Side-chain changes in a minibinder against an Algihabitans VOC family protein

The site on this VOC family protein from Algihabitans poses a mixed chemical problem. Its strands and loops present aromatic and aliphatic side chains alongside charged groups and backbone carbonyls, so a binder must cover nonpolar surface without stranding polar atoms. All statements about binding come from assessing predicted interfaces, so structures and outcomes alike are computed rather than measured.

Target sequence: MTHGAIVWNELATNDVEAVTGFYGDLLGWKAKSQPMPGGGTYWVWQHADADPDADPSKVGLGGAFQMEGPQFEGLRAHWGVYMTVDDCDAACEKVGALGGKVVQPPFDVPGVGRIAMVADPAGAVFGIMTPETGD

Starting binder: MKKYKNMSEEEQEELEEEAEKVLEKAIEEAKKRIENGEDDEELYRFLSFLHPPVPQLIKIFNN

Backbone model:
């Protein structure tokens, strides 16, 4: 993984059915559903001609989910992104001096890596992560 | 940790479950911060993240 790369993106939306039609007509995408922990559905965007039996990790363009619950009240639909950094803790230590905010301090996710959520000085929130190395 | 693609099916399932628990805990803790009066848009935005299925995340970052 290269420091500063965008490695995943996902749409948080209030109307998955309507936007699936929109992205389908505009970009030639389709959405494949998957269950989420705790119930609910996650969608993975794919090109319309992607093999329906293919592994979503091989054909996935990004994700989407329906914002449901009081924690999303007032939040507009938006795209989120995740970026890799060489050292998540070191990156977070710089965030404040750069005028940003650490929204969620670094924590380890087994099999994935070390993840934090930060905001830039204008309030844009995004994820950063240092991938867990194998072996 | 060995690469995900080199793990047995049982090892993959165990890793996925462990990772899902960590993510669920982080989300639960963020919800408690809101309940305790932390009310900023950035924290609500954080709750809109970390939803990809765990196998997808592992395959992106450890395959």
């Amino acid at each position: 993984m290269t420091h500063g790369a965008i490695v995943w993106n996902e749409l948080a939306t209030n109307d998955v059915e309507a936007v699936t039609g929109f992205y389908g007509d505009l970009l030639g995408w389709k959405a494949k559903s998957q269950p989420m922990p705790g119930g609910g559905t996650y969608w993975v965007w794919q090109h319309a001609d992607a093999d329906p039996d293919a592994d979503p990790s091989k054909v996935g363009l990004g994700g989407a989910f329906q914002m449901e619950g009081p924690q999303f009240e007032g939040l507009r639909a938006h795209w989120g992104v995740y970026m890799t950094v060489d050292d998540c803790d070191a990156a977070c230590e710089k965030v404040g001096a750069l005028g940003g905010k650490v929204v969620q301090p670094p924590f380890d996710v087994p099999g994935v890596g070390r993840i934090a959520m930060v905001a830039d000085p204008a309030g844009a929130v995004f994820g950063i992560m240092t991938p867990e190395t194998g072996d | 940790m060995k690469k995900y693609k080199n793990m047995s099916e049982e090892e993959q399932e165990e890793l996925e479950e462990e990772a899902e628990k960590v993510l669920e805990k982080a989300i639960e803790e963020a919800k408690k911060r809101i309940e305790n009066g932390e009310d900023d848009e950035e924290l609500y935005r954080f709750l809109s993240f970390l939803h990809p299925p765990v196998p997808q995340l592992i395959k992106i970052f450890n395959n």

The binder has 63 residues and three helices. Each trial makes one or more mutations in the template, the best design up to that point, and compares the variant with it.

Trial 1. Ala26Lys and Arg33Gln alter helix 1, where Ala26 rests on target Phe107 and Arg33 hydrogen-bonds to the backbone of target Val103. The pair is predicted to leave binding about the same, and the starting design remains the template. Lys26 still meets Phe107, probably through its aliphatic stem, while Gln33 finds no steady partner. The arginine's hydrogen bond appears dispensable in this combination.

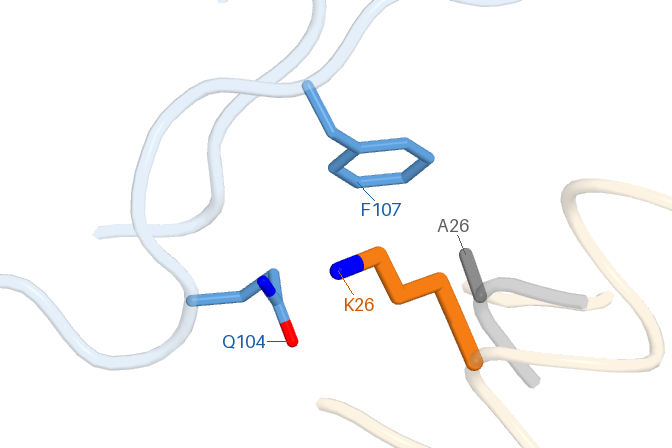
Ala26Lys near target Gln104 and Phe107, with the old side chain gray, the new one orange and target residues blue. The close-ups each come from a single predicted structure, whose polar contacts are dashed; the text counts only contacts that most of the models share.

Trial 2. Arg45Ile replaces a helix 2 residue lying against target Leu75, His78 and Val125, and His51Ser replaces a loop residue against target Tyr42 and Phe65. The predicted result is essentially unaffected binding, so neither is kept. Ile45 retains only Val125, and Ser51 only Phe65. Binder Asn62 gains hydrogen bonds to the backbone of target Gly111 and Val112, which may offset the losses.

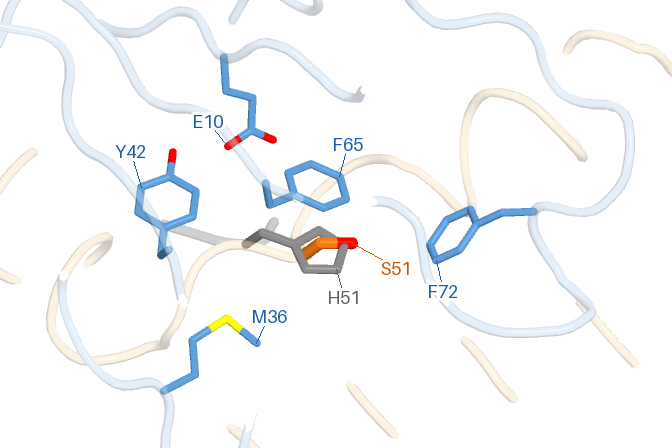
His51Ser with target Met36, Tyr42, Phe65 and Phe72.

Trial 3. Tyr44Arg changes a helix 2 residue that lies against target Gln71. Once it is introduced, the design is predicted to bind more tightly and becomes the template. Arg44 keeps that contact and adds hydrogen bonds to the backbone of target Pro70, Gln71 and Glu73. A flexible side chain ending in several donors plausibly suits this cluster of carbonyls better than a rigid ring with one hydroxyl.

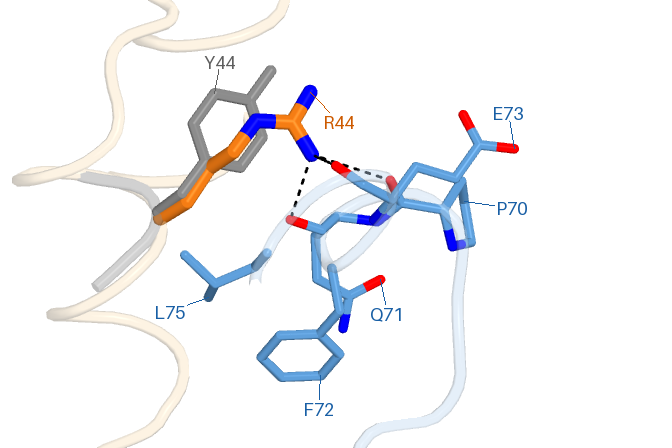
Tyr44Arg with target Pro70, Gln71, Phe72 and Glu73.

Trial 4. Ser48Thr acts on a helix 2 residue that touches target Phe65 and hydrogen-bonds to target His78. The mutation is expected to strengthen binding and is carried forward. Thr48 preserves the hydrogen bond and packs against target Ala12, Phe65, Phe72 and His78. Its extra methyl group probably fills a small nonpolar hollow while the hydroxyl continues to serve the histidine.

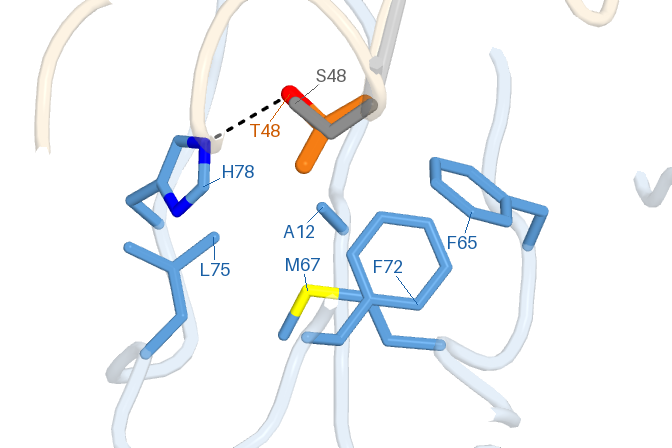
Ser48Thr among target Ala12, Phe65, Phe72 and His78.

Trial 5. Arg45Ser is combined with Ile58Asn. In the template, Arg45 contacts target Leu75, His78 and Val125, with a hydrogen bond to His78, and Ile58 in helix 3 touches target Gly111. The prediction is poorer binding, and both are dropped. Ser45 reaches only Val125, while Asn58 hydrogen-bonds to the Gly111 backbone. Ile45 had the same narrow reach in trial 2 without a net penalty, so the cost may lie in lost nonpolar bulk at either position.

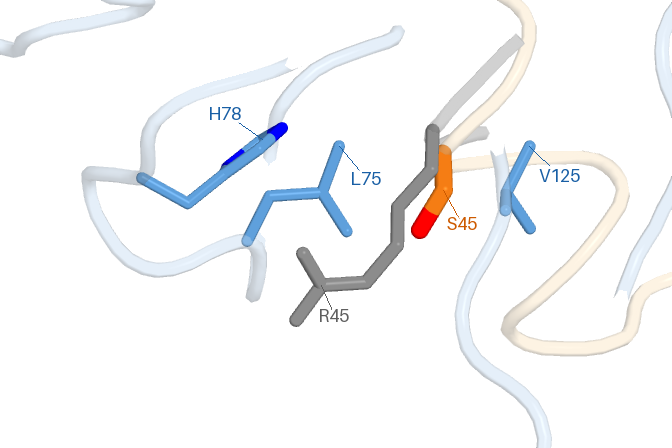
Arg45Ser with target Leu75, His78 and Val125.

Trial 6. His51Gln replaces the loop histidine, which now touches target Met36, Tyr42 and Phe65. With glutamine in place, the modelled binding is neither tighter nor weaker, and the template stands. Gln51 keeps Tyr42 and Phe65 but loses Met36, suggesting that neither the imidazole ring nor the methionine contact matters much.

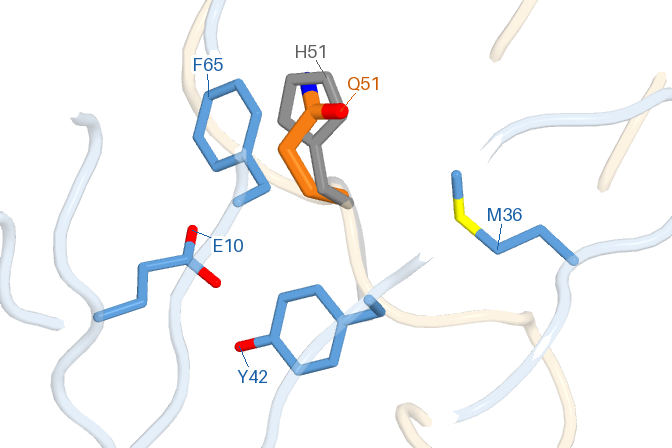
His51Gln with target Met36, Tyr42 and Phe65.

Trial 7. Leu23Ser, Arg33Val and Leu50Tyr are made together. Leu23 covers target Phe107 and Val109, Arg33 bonds to the target Val103 backbone, and Leu50 touches target Ile115 while its own backbone hydrogen-bonds to target Tyr82. The set is predicted to weaken binding greatly and is discarded. The variant cannot be placed reliably on the target, so its contacts are unknown. Serine may strip away nonpolar cover, or tyrosine may crowd the loop, but no single mutation can be blamed.

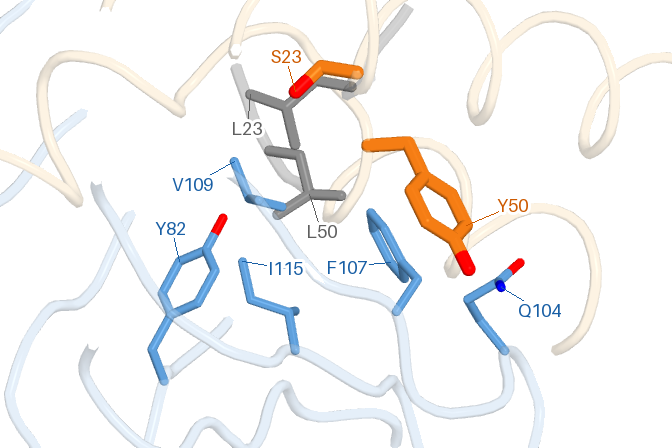
Leu50Tyr and Leu23Ser laid onto the template's pose, with target Tyr82, Phe107, Val109 and Ile115.

Trial 8. Pro52Met changes a loop residue that sits against target Tyr42. The computed outcome is improved binding, and the variant becomes the template. Met52 holds Tyr42 and also reaches target Trp8. A longer, flexible thioether side chain packs well against aromatic rings, which probably outweighs the loss of proline's rigidity.

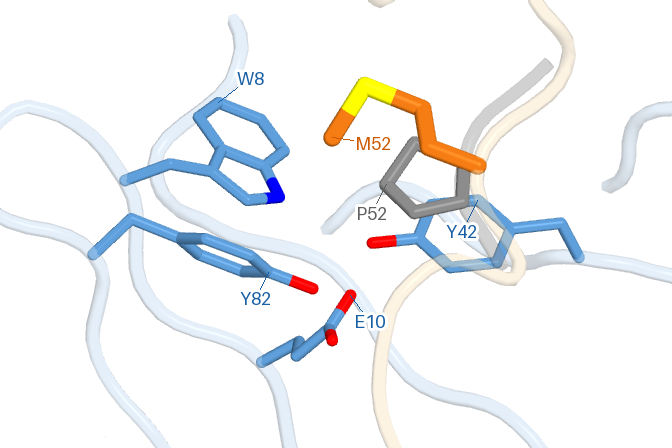
Pro52Met with target Trp8, Glu10, Tyr42 and Tyr82.

Trial 9. Ala19Val and Ala26Met in helix 1 accompany Gln56Leu in helix 3. The original residues touch target Pro110, Phe107 and Gln34, respectively. With all three introduced, the design is expected to bind more tightly, and all are kept. Val19 adds target Val109, Met26 stays on Phe107, and Leu56 shifts to target Tyr42, Pro56 and Ser57. Broader nonpolar packing is a likely cause, although binder Val22 and Leu23 each lose a contact and the individual contributions are unresolved.

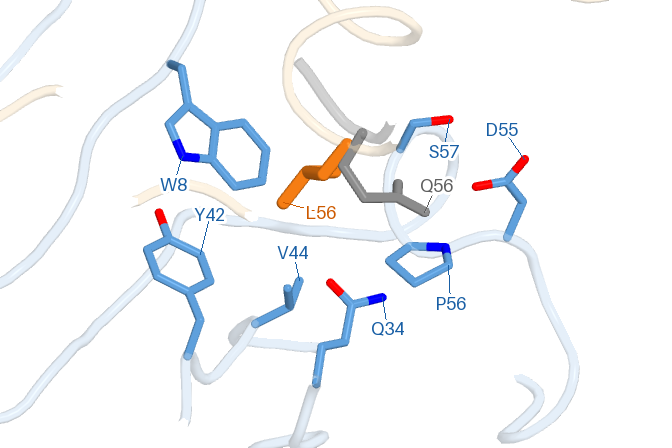
Gln56Leu with target Gln34, Tyr42, Pro56 and Ser57.

Trial 10. Thr48Ser restores the starting residue where threonine packs against target Ala12, Phe65, Phe72 and His78 and hydrogen-bonds to the last. The reversal is predicted to weaken binding, so Thr48 stays. Serine keeps the hydrogen bond but loses the packing. Together with trial 4, this points to the methyl group as the source of threonine's advantage.

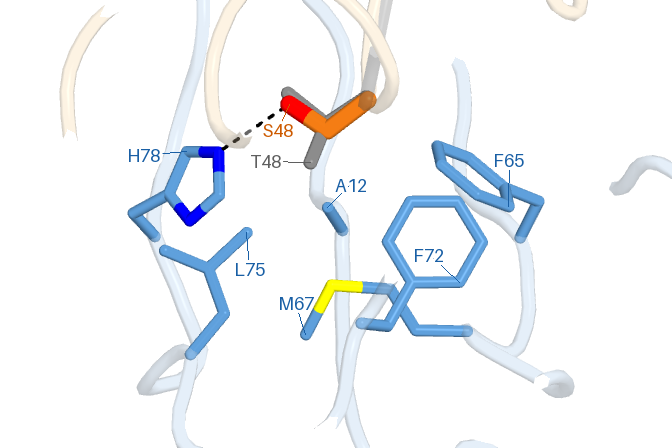
Thr48Ser among target Ala12, Phe65, Phe72 and His78.

Trial 11. Arg44Val replaces a residue that now hydrogen-bonds to the backbone of target Pro70 and Gln71 and lies against target Leu75. The modelled result is poorer binding, and the template keeps Arg44. Valine only grazes target Gln71, Phe72 and Leu75. It is short and has no side-chain donor, so the comparison with both valine and tyrosine suggests that arginine's advantage lies in its backbone-directed hydrogen bonds.

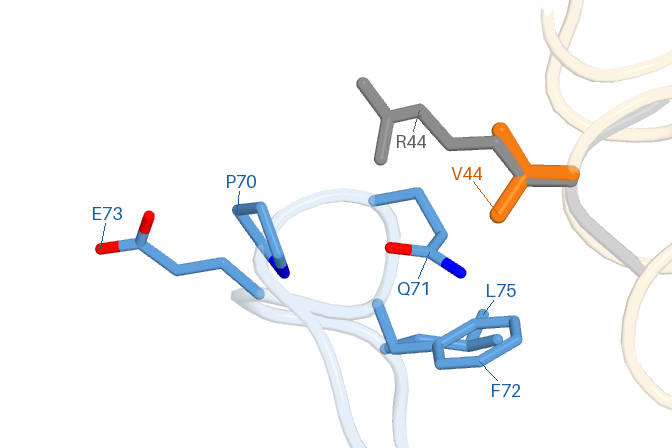
Arg44Val with target Pro70, Gln71, Phe72 and Leu75.

Trial 12. Glu41Gln removes a negative charge from a helix 2 residue that only brushes target Leu75. After this change, predicted binding is about the same, and the mutation is not retained. Gln41 is equally distant from the target, so the charge here probably has little to act on.

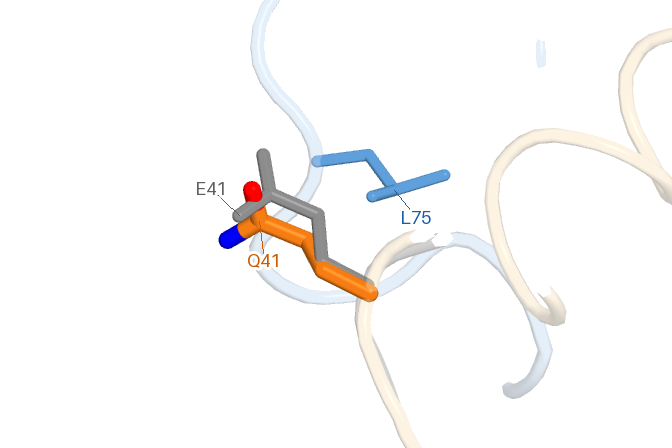
Glu41Gln beside target Leu75.

Trial 13. Met26Arg, Leu57Arg and Asn62Ser are combined. Met26 rests on target Phe107, Leu57 on target Val112, and Asn62 touches target Gly111 and hydrogen-bonds to its backbone. The combination is expected to weaken binding and is dropped. Both arginines keep their predecessors' partners, while Ser62 loses the hydrogen bond and nearly all contact. That loss, or charge beside nonpolar residues, could be responsible, although the variant carrying Lys26 in trial 1 showed no penalty.

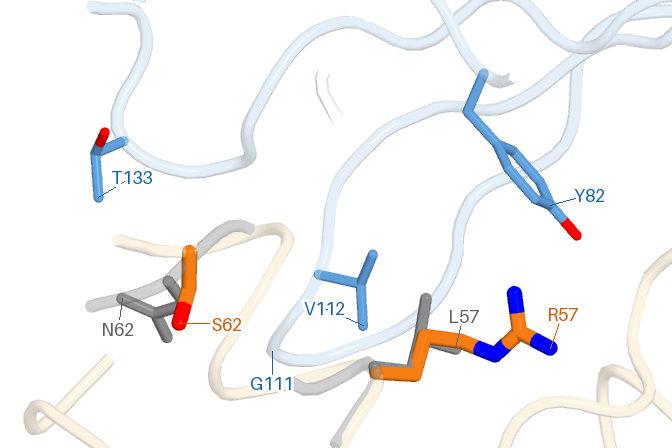
Asn62Ser and Leu57Arg with target Tyr82, Gly111, Val112 and Thr133.

Trial 14. His51Leu and Asn62Asp change residues that contact target Phe65 and Gly111, respectively, the latter with a hydrogen bond to the backbone. The prediction is largely unaffected binding, and the template is unchanged. Leu51 stays on Phe65, Asp62 has no consistent contact, and binder Leu50 gains packing against target Tyr82 and Ile115. Unless these effects cancel, the Asn62 bond matters little, which makes the arginines the likelier cause in trial 13.

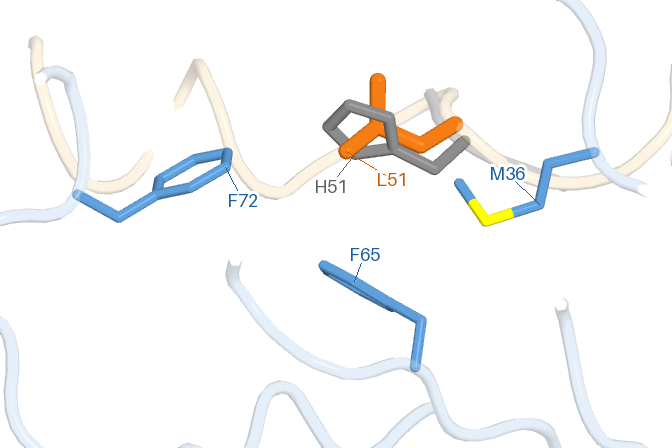
His51Leu with target Met36, Phe65 and Phe72.

Trial 15. Leu43Val and Phe46Asn both fall in helix 2. Leu43 skims target Val103, whereas Phe46 spans target Val103, Gln104 and Met117. With both in place, the design is predicted to bind more weakly, and neither is kept. Val43 remains marginal, and Asn46 retains only Met117. Replacing a broad ring with a small amide on this largely nonpolar patch is the more plausible cause, although it is not tested alone.

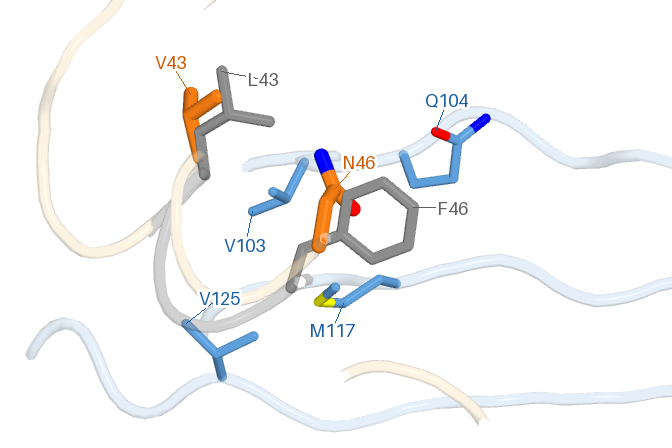
Phe46Asn and Leu43Val with target Val103, Gln104, Met117 and Val125.

Trial 16. Met1Arg changes the binder's first residue, which makes only faint contact with target Gly111 and Glu132, and Leu57Met changes the helix 3 residue on target Val112. The pair is predicted to strengthen binding and enters the template. Arg1 packs against target Pro110 and Glu132 and forms a salt bridge with the glutamate, while Met57 stays on Val112. The charge pair is the visible gain, but a better methionine fit may also contribute.

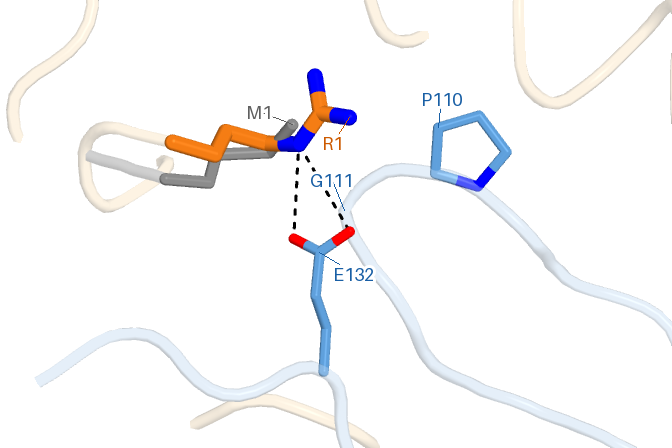
Met1Arg with target Pro110, Gly111 and Glu132.

The best design overall is the trial 16 variant, which carries Met1Arg, Ala19Val, Ala26Met, Tyr44Arg, Ser48Thr, Pro52Met, Gln56Leu and Leu57Met. It is predicted to bind far better than the starting design, with a confidently modelled interface.

Final binder: RKKYKNMSEEEQEELEEEVEKVLEKMIEEAKKRIENGEDDEELRRFLTFLHMPVPLMIKIFNN

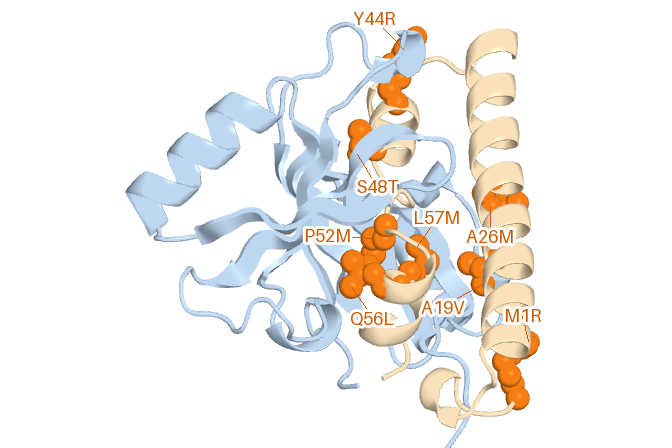
The whole final complex, with the target pale blue, the binder pale orange and side chains that differ from the start as orange spheres.

The predictions favor a nonpolar center with well-placed polar contacts around it. The clearest preferences, each isolated by a single mutation, are arginine at binder position 44 for the target backbone at Pro70 and Gln71, threonine at 48 to bond with target His78 while packing against Phe65 and Phe72, and methionine at 52 to reach target Trp8 and Tyr42. Binder Phe46 covers target Val103 and Met117. Binder Phe49 and Phe61, which are never varied, flank target Tyr82.

Support from combined mutations is less specific. It favors nonpolar side chains at binder positions 19, 23 and 26 along target Phe107, Val109 and Pro110, leucine at 56 beside target Tyr42, methionine at 57 on target Val112, and arginine at 1 near target Glu132. Binder positions 41 and 51 tolerate the replacements tried.

The predictions argue against serine at binder position 48 and valine at 44. They also suggest caution with small polar residues at 23, 45, 46 or 58, tyrosine at 50, and arginine at 26 or 57, each seen only in combinations that are predicted to weaken binding.